# Mutational analysis of a minibinder designed against ApaG

The target was ApaG, a gammaproteobacterial protein annotated as a Co2+/Mg2+ efflux protein. The binding site lay mainly on its β-strands, and the binder was an 86-residue miniprotein.

Target sequence: MRTDYPIEIKVVVDYLLEESEPRDNYYVFDYHVFIYNNSDKDIKLLSRQWVITDGNGHKKEVKGSGVVGEQPCIKKEDMFKYTSTANFSTPVGSIYGQYTMQVMETGELFDAPILPFRLAVPGVLH

Starting binder sequence: MKYELLFAFKEGKDMSLLLHDKETGKVVYLELKENEIEYVKKIFEELGIPIKKAKNIRKKLNKEFERIPNEELMEVIKDIKEQKQQ

Structure prediction before any mutation:
């Protein structure tokens, strides 16, 4: 089990009012992911696995190569940022998961977890 | 309450704070003046907030995010201290 590549991840969620239609149970969010490479190695983001849960507790799993159509190489002491979109039939949901990363210098694979984050229409959470 | 700290970066002599403005929903940054850096570093050290070494971050921040004025620094610090007490 490998845990010696410190990758730090922060997520900012933005509710897209103009893209949403609450009357049709359609809620759209952007989420902005900031990935900082605190290691002494260049790291390539290869793939992701998400578990997405809506407000009714229904779960789905999403897997995919890269993010936003690319497999970025995140240089040591550098940050990569991307934005993606999620929609829910409920005004609240959550996502957690992991990225599969590769150490560029060695080819070694490891997982970088993304801790659960909530997506919520403003005023719904307490 | 307004600002949430995402990262604090130090690149050479420069120090920047990447922030989430919860009132507007925007990600913004504050570039510290030379006379503000040691003050902020001391506070962050006392609160256990890491300051990340950085390369080419300042150019990325300037290209991608709105800079907020340094007059906001005291509100930023207040908000960070409040968040650490929870």
């Amino acid at each position: 089990m490998r845990t010696d590549y410190p990758i730090e991840i922060k997520v900012v969620v933005d509710y897209l009012l103009e893209e949403s239609e609450p009357r049709d149970n359609y809620y759209v969010f952007d989420y902005h992911v900031f990935i900082y490479n605190n290691s002494d190695k260049d790291i390539k983001l290869l793939s992701r696995q998400w578990v997405i849960t809506d407000g009714n507790g229904h779960k789905k799993e999403v897997k995919g190569s890269g993010v936003v159509g690319e497999q970025p190489c995140i240089k040591k002491e550098d940050m990569f940022k991307y934005t993606s979109t999620a929609n829910f039939s409920t005004p609240v949901g959550s996502i957690y998961g992991q990225y599969t990363m590769q150490v560029m210098e060695t080819g070694e694979l490891f997982d970088a977890p993304i801790l659960p984050f909530r997506l919520a229409v403003p005023g719904v959470l307490h | 309450m307004k600002y949430e700290l995402l990262f604090a970066f130090k690149e050479g002599k420069d120090m920047s704070l990447l922030l989430h403005d919860k009132e507007t929903g925007k990600v913004v940054y504050l570039e510290l003046k030379e006379n503000e850096i040691e003050y902020v570093k001391k506070i962050f050290e006392e609160l256990g907030i890491p300051i990340k070494k950085a390369k080419n971050i300042r150019k990325k921040l300037n290209k991608e995010f709105e800079r907020i004025p340094n007059e906001e620094l005291m509100e930023v610090i207040k908000d960070i201290k409040e968040q650490k007490q929870q």

At the site, the target's hydrophobic Val12, Phe34, Tyr36 and Met79 lay among charged residues, including Glu8, Lys10, Asp14, Glu77, Asp78 and Lys81. All structures and binding effects described here came from calculation, not experiment. Mutations refer to the binder, and each design was made from and compared with the template, the best design up to that point.

## Phe7Tyr

Phe7Tyr was predicted to be deleterious. In the binder's first strand, Phe7 had packed against target Glu8, Lys10, Tyr36 and Met79. Tyrosine added hydrogen bonds to the backbone of Glu8 and Phe34 but lost the Glu8 packing, while binder Ile57 lost contact with target Asp78. The new bonds may not have repaid the cost of burying a hydroxyl.

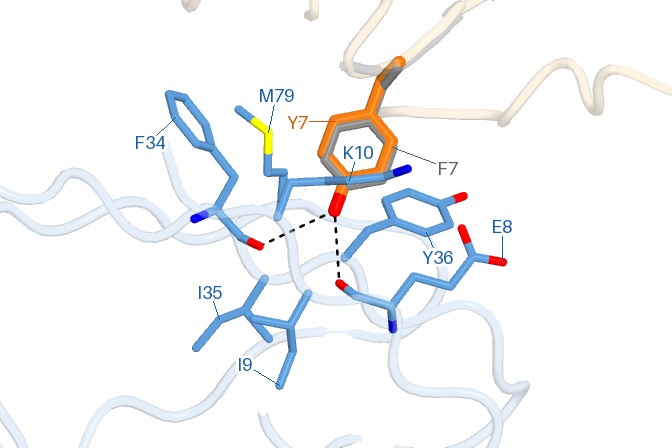
Phe7Tyr near target Glu8, Lys10, Phe34, Tyr36 and Met79, with the old side chain gray, the new one orange and target residues blue. Only one of the repeated predictions is pictured each time, with dashes for its possible hydrogen bonds; the text goes by what most predictions agree on, which may be fewer bonds.

## Phe7Ile, Leu18Val, Lys52Arg and Ile57Leu

The predicted effect of these mutations was strongly negative, and no reliable binding mode emerged. Phe7, Leu18 and Ile57 had all touched target Met79, so reshaping them together may have disrupted that packing, although no single mutation could be blamed.

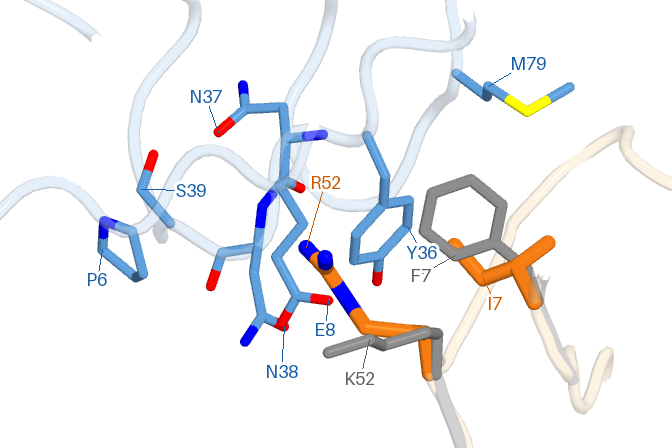
Phe7Ile and Lys52Arg, overlaid on the template's pose, near target Glu8, Tyr36, Asn38 and Met79.

## Lys52Arg

Alone, Lys52Arg was predicted to be beneficial, and it entered the template. This loop residue kept its salt bridge to target Glu8 and its packing on Tyr36, and now also reached Asn38. Binder Ile57 gained contact with Tyr36 as well. The broad, flat guanidinium group probably covered more of this surface while preserving the charge.

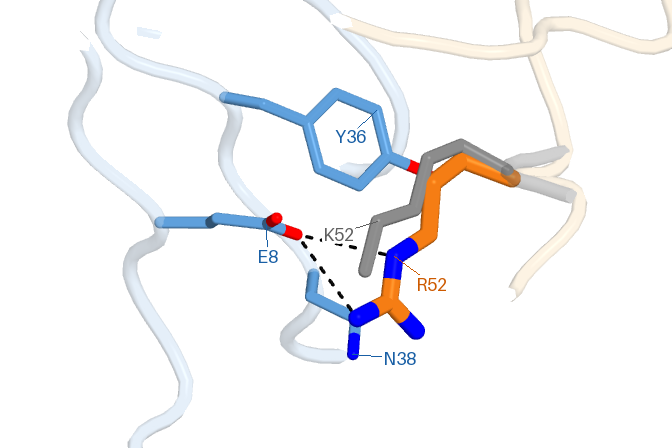
Lys52Arg with target Glu8, Tyr36 and Asn38.

## Phe7Tyr, Arg52Ala, Lys53Phe and Phe65Leu

This combination was predicted to be highly deleterious and could not be placed on the target with confidence. It repeated the unfavorable Tyr7, removed the charge paired with target Glu8, and replaced side chains that had rested on Glu77 (Lys53) and on Phe34 and Lys81 (Phe65). Their separate contributions were unresolved.

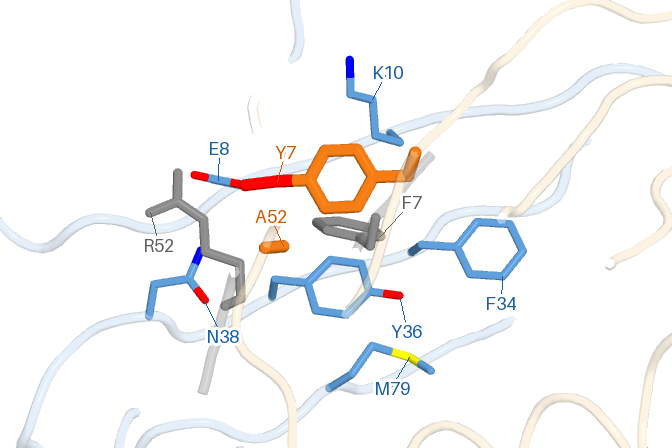
Phe7Tyr and Arg52Ala near target Glu8, Lys10, Tyr36 and Asn38.

## Leu6Ile, Asn62Gln, Glu64Trp and Phe65Trp

Together these mutations had a positive predicted effect, and all were carried forward. Ile6, in the first strand, retained leucine's backbone hydrogen bond to target Lys10 and its contacts with Val12 and Phe34, and added packing on Lys10. The larger loop residue Trp65 touched Met79 as well as Phe34 and Lys81. In the second helix, Trp64 packed on Lys81 without glutamate's salt bridge, and position 62 made no stable contact before or after.

Elsewhere, binder Phe7 reached Phe34 and His20 hydrogen-bonded to Asp14, while Val27 left Val12 and Ile57 left Tyr36. Fuller hydrophobic packing plausibly helped, but this design could not apportion the credit.

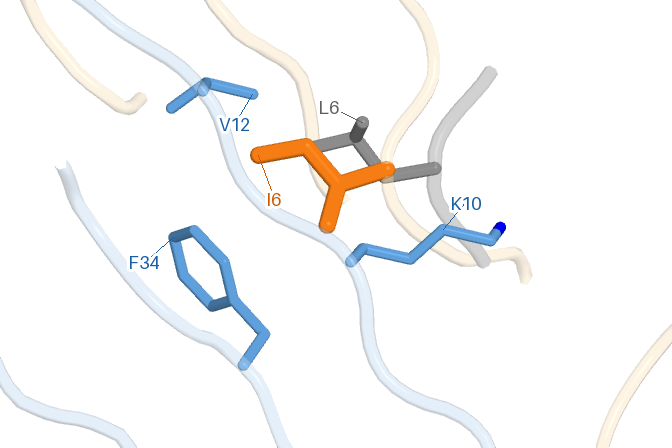
Leu6Ile with target Lys10, Val12 and Phe34.

## Glu4Arg

For Glu4Arg, the predicted effect was negative. Glu4, in the first strand, had only grazed target Val12, and arginine found no lasting partner. The contacts did not explain the decline.

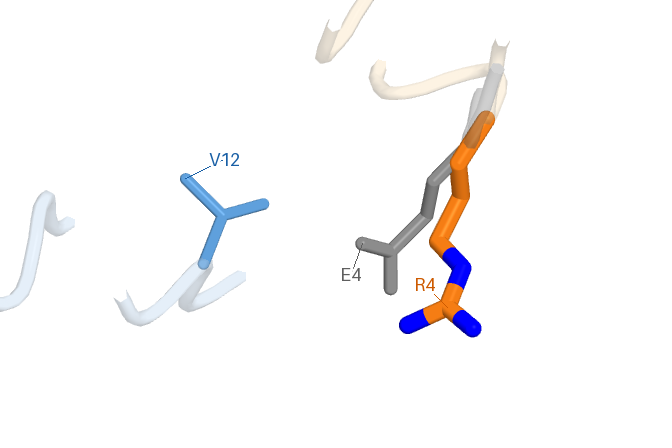
Glu4Arg with target Val12.

## Trp64Glu

Reverting Trp64 to glutamate was predicted to be neutral, and the template kept tryptophan. Packing on target Lys81 disappeared and the earlier salt bridge did not return, suggesting that this helix position contributed little.

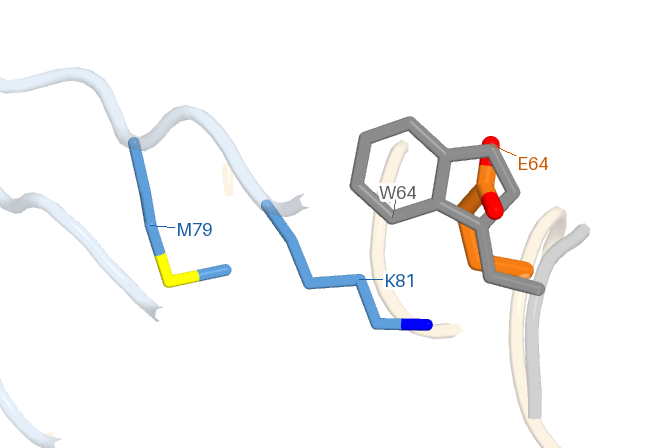
Trp64Glu with target Met79 and Lys81.

## Phe9Leu

Phe9Leu had a strongly negative predicted effect. The first-strand phenylalanine had lain against target Tyr36 and Met79, whereas leucine only brushed Met79. Binder Lys55 also lost its contacts with Glu77, and Lys60 its hydrogen bond to the Met79 backbone, although Val27 reached His32. Hydrophobicity alone seemed insufficient without the ring's reach.

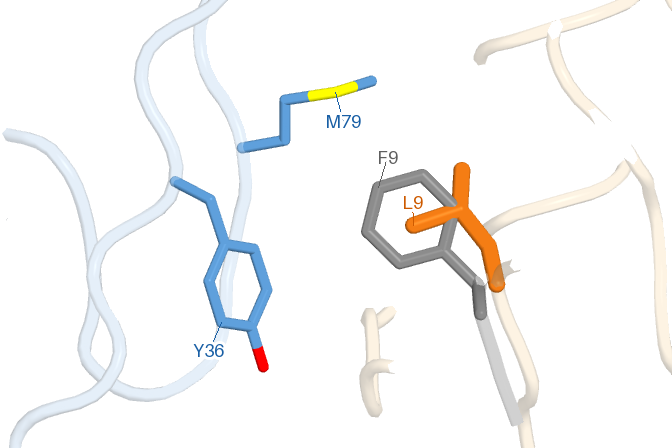
Phe9Leu with target Tyr36 and Met79.

## Ala54Tyr

Ala54Tyr was predicted to be beneficial and gave the new template. The loop alanine had scarcely reached target Glu77, while tyrosine packed against Asp78 and Met79, and binder His20 gained packing on Asp14. The ring apparently filled unused space, outweighing the loss of the same Lys55 and Lys60 interactions seen with Phe9Leu.

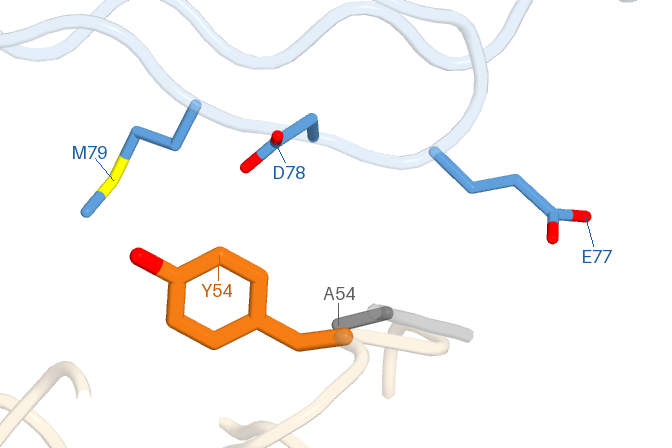
Ala54Tyr with target Glu77, Asp78 and Met79.

## Phe9Lys, Leu18Ile, Lys53Arg and Lys60Leu

The predicted effect of this set was severely negative, with no dependable model of the complex. It put a charge in place of the ring facing target Tyr36 and Met79, removed the partner of Asp78, and altered residues touching Phe34 (Leu18) and Glu77 (Lys53). Any of these could have contributed.

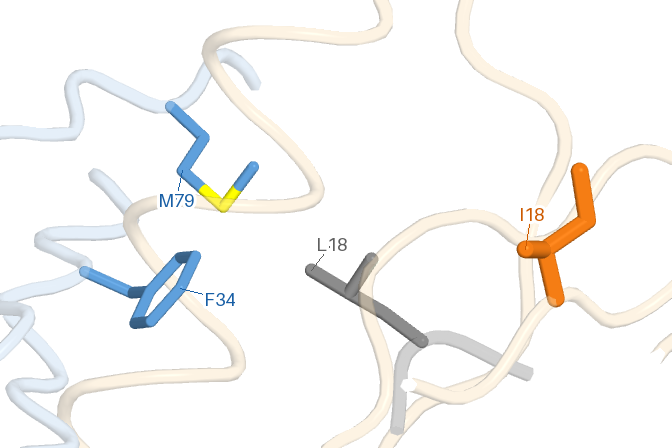
Leu18Ile, overlaid on the template's pose, near target Phe34 and Met79.

## Ile6Leu

Restoring leucine at position 6 was predicted to be deleterious. The backbone hydrogen bond to target Lys10 survived, as did contacts with Val12 and Phe34, but packing on Lys10 was lost and binder His20 disengaged from Asp14. This reversion isolated a benefit of isoleucine, perhaps because its β-branched shape suits a strand.

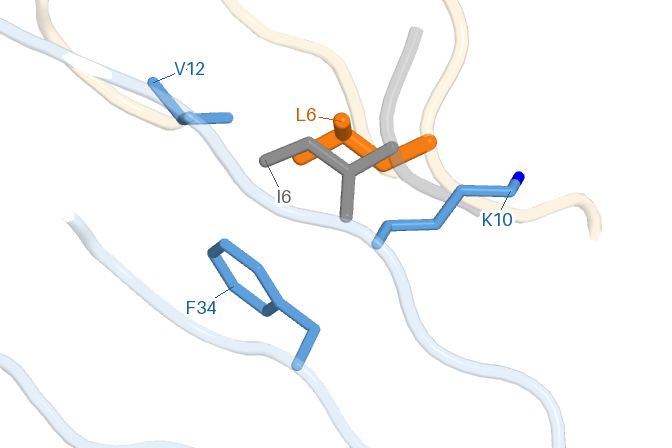
Ile6Leu with target Lys10, Val12 and Phe34.

## Phe9Ala

A large negative effect was predicted for Phe9Ala. The methyl group maintained no contact with target Tyr36 or Met79, and binder Phe7 lost its packing on Glu8. As with leucine, a smaller side chain probably left this patch underfilled.

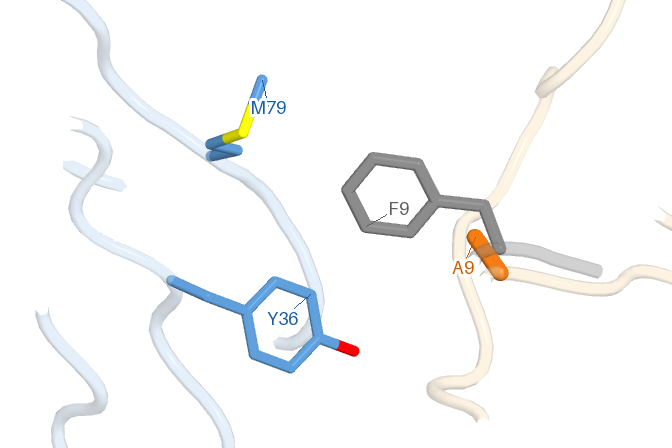
Phe9Ala with target Tyr36 and Met79.

## Lys60Thr

Lys60Thr was predicted to be deleterious. From the second helix, lysine had formed a salt bridge with target Asp78, whereas the short, uncharged threonine made no stable contact. A new contact between binder Val27 and target His32 apparently did not compensate.

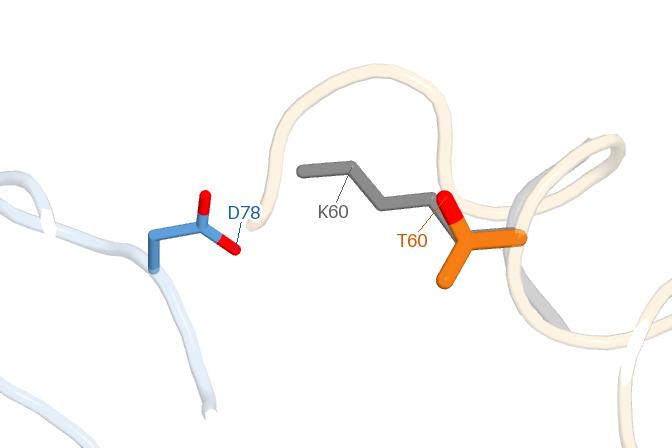
Lys60Thr with target Asp78.

## Phe7His, Phe9Arg, Tyr54Ile and Lys60Leu

These mutations were jointly predicted to be very deleterious, leaving the binder's position uncertain. They replaced aromatic residues around target Met79 with polar, charged or smaller ones and removed the charge facing Asp78. The damage may have been cumulative.

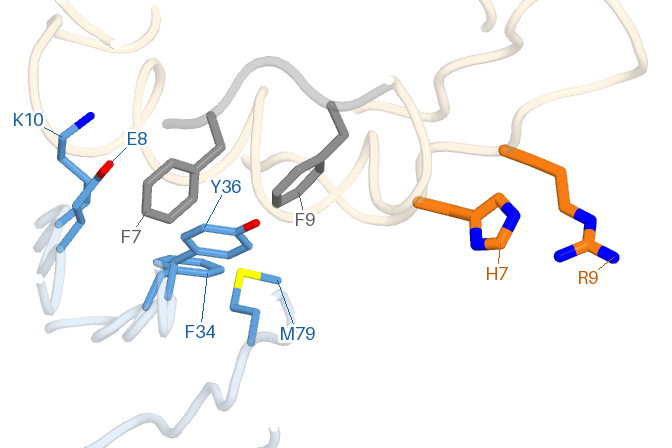
Phe7His and Phe9Arg, overlaid on the template's pose, near target Glu8, Lys10, Phe34, Tyr36 and Met79.

## Tyr54Glu

With Tyr54Glu, the predicted effect was strongly negative. Glutamate still touched target Asp78, bringing like charges together, and no longer packed on Met79. Binder Ile6, Arg52 and Lys53 also lost packing on Lys10, Asn38 and Glu77, respectively. Repulsion probably compounded the loss of the ring.

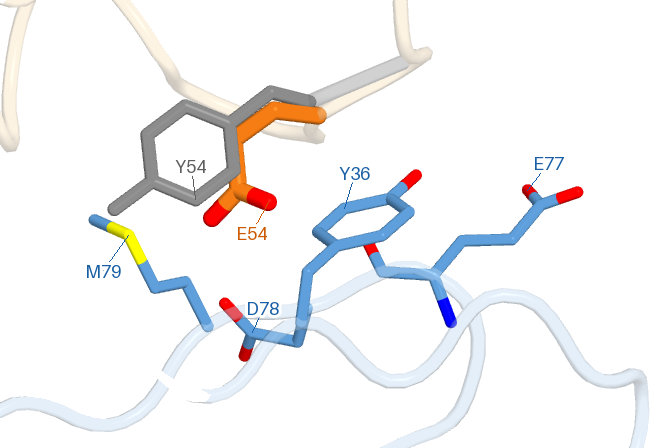
Tyr54Glu with target Tyr36, Glu77, Asp78 and Met79.

## Arg52Ile

The predicted effect of Arg52Ile was negative. Isoleucine still packed on target Tyr36 but gave up the Glu8 salt bridge and the Asn38 contact. Binder Phe9 and His20 lost packing on Tyr36 and Asp14, respectively, while Glu4 gained it on Val12. The position seemed to need both length and positive charge.

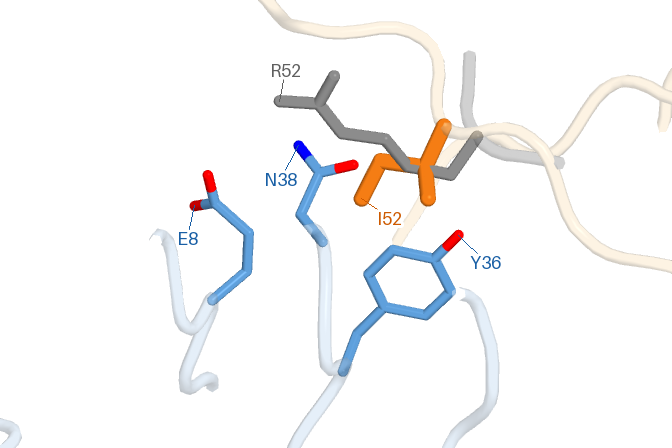
Arg52Ile with target Glu8, Tyr36 and Asn38.

## Phe7Ile, His20Tyr, Tyr54Met and Trp65Leu

This design was predicted to be highly deleterious and yielded no trustworthy binding geometry. Rings that had touched target Met79 became aliphatic side chains, and the histidine bonded to Asp14 became a bulkier tyrosine. These effects could not be separated.

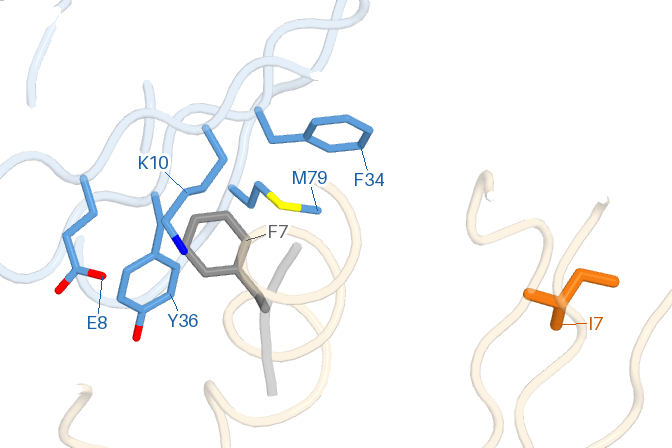
Phe7Ile, overlaid on the template's pose, near target Glu8, Lys10, Phe34, Tyr36 and Met79.

## His20Met

His20Met had a strongly negative predicted effect. In the second strand, histidine had packed on target Val12 and Asp14 and hydrogen-bonded to the latter. Methionine, whose side chain cannot donate that bond, made no persistent contact, and the binder adopted a different pose. His20 may therefore have helped orient the binder.

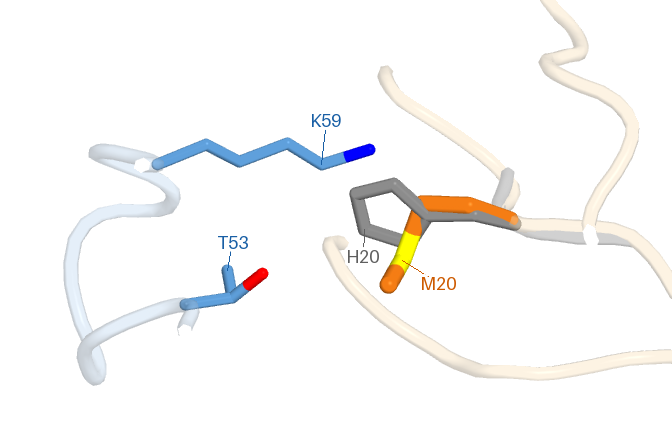
His20Met, with the template overlaid on the variant's pose, near target Thr53 and Lys59.

## Final design and target preferences

The best design carried Leu6Ile, Lys52Arg, Ala54Tyr, Asn62Gln, Glu64Trp and Phe65Trp. It was predicted to be a large improvement on the starting binder, with a confidently modelled interface.

Final binder sequence: MKYELIFAFKEGKDMSLLLHDKETGKVVYLELKENEIEYVKKIFEELGIPIRKYKNIRKKLQKWWERIPNEELMEVIKDIKEQKQQ

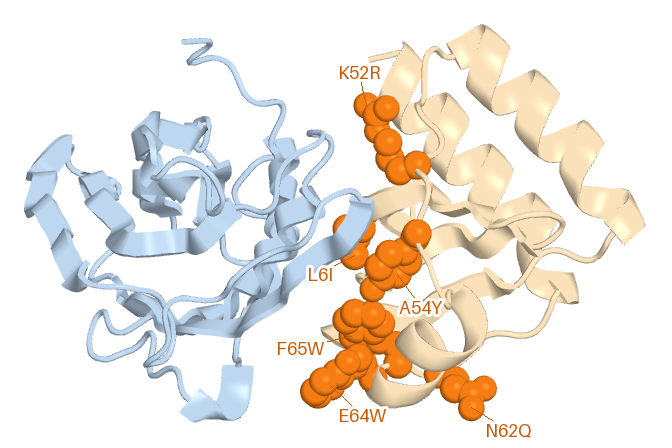
The final complex, with the target pale blue, the binder pale orange and side chains that differ from the start as orange spheres.

The predictions favored aromatic packing around target Phe34, Tyr36 and Met79, supplied by binder Phe7, Phe9 and Tyr54. Leu18 and Trp65 joined this cluster, although neither was tested alone. Isoleucine was preferred to leucine at position 6, beside target Lys10 and Val12. Around this core, the predictions favored partners for the target's acidic residues: Arg52 for Glu8, Lys60 for Asp78 and His20 for Asp14. Position 64 accepted tryptophan or glutamate.

The predictions argued against a hydroxyl on the ring at position 7, smaller residues at 9, arginine at 4, an acid at 54, removal of the charges at 52 or 60, and loss of the hydrogen-bond donor at 20.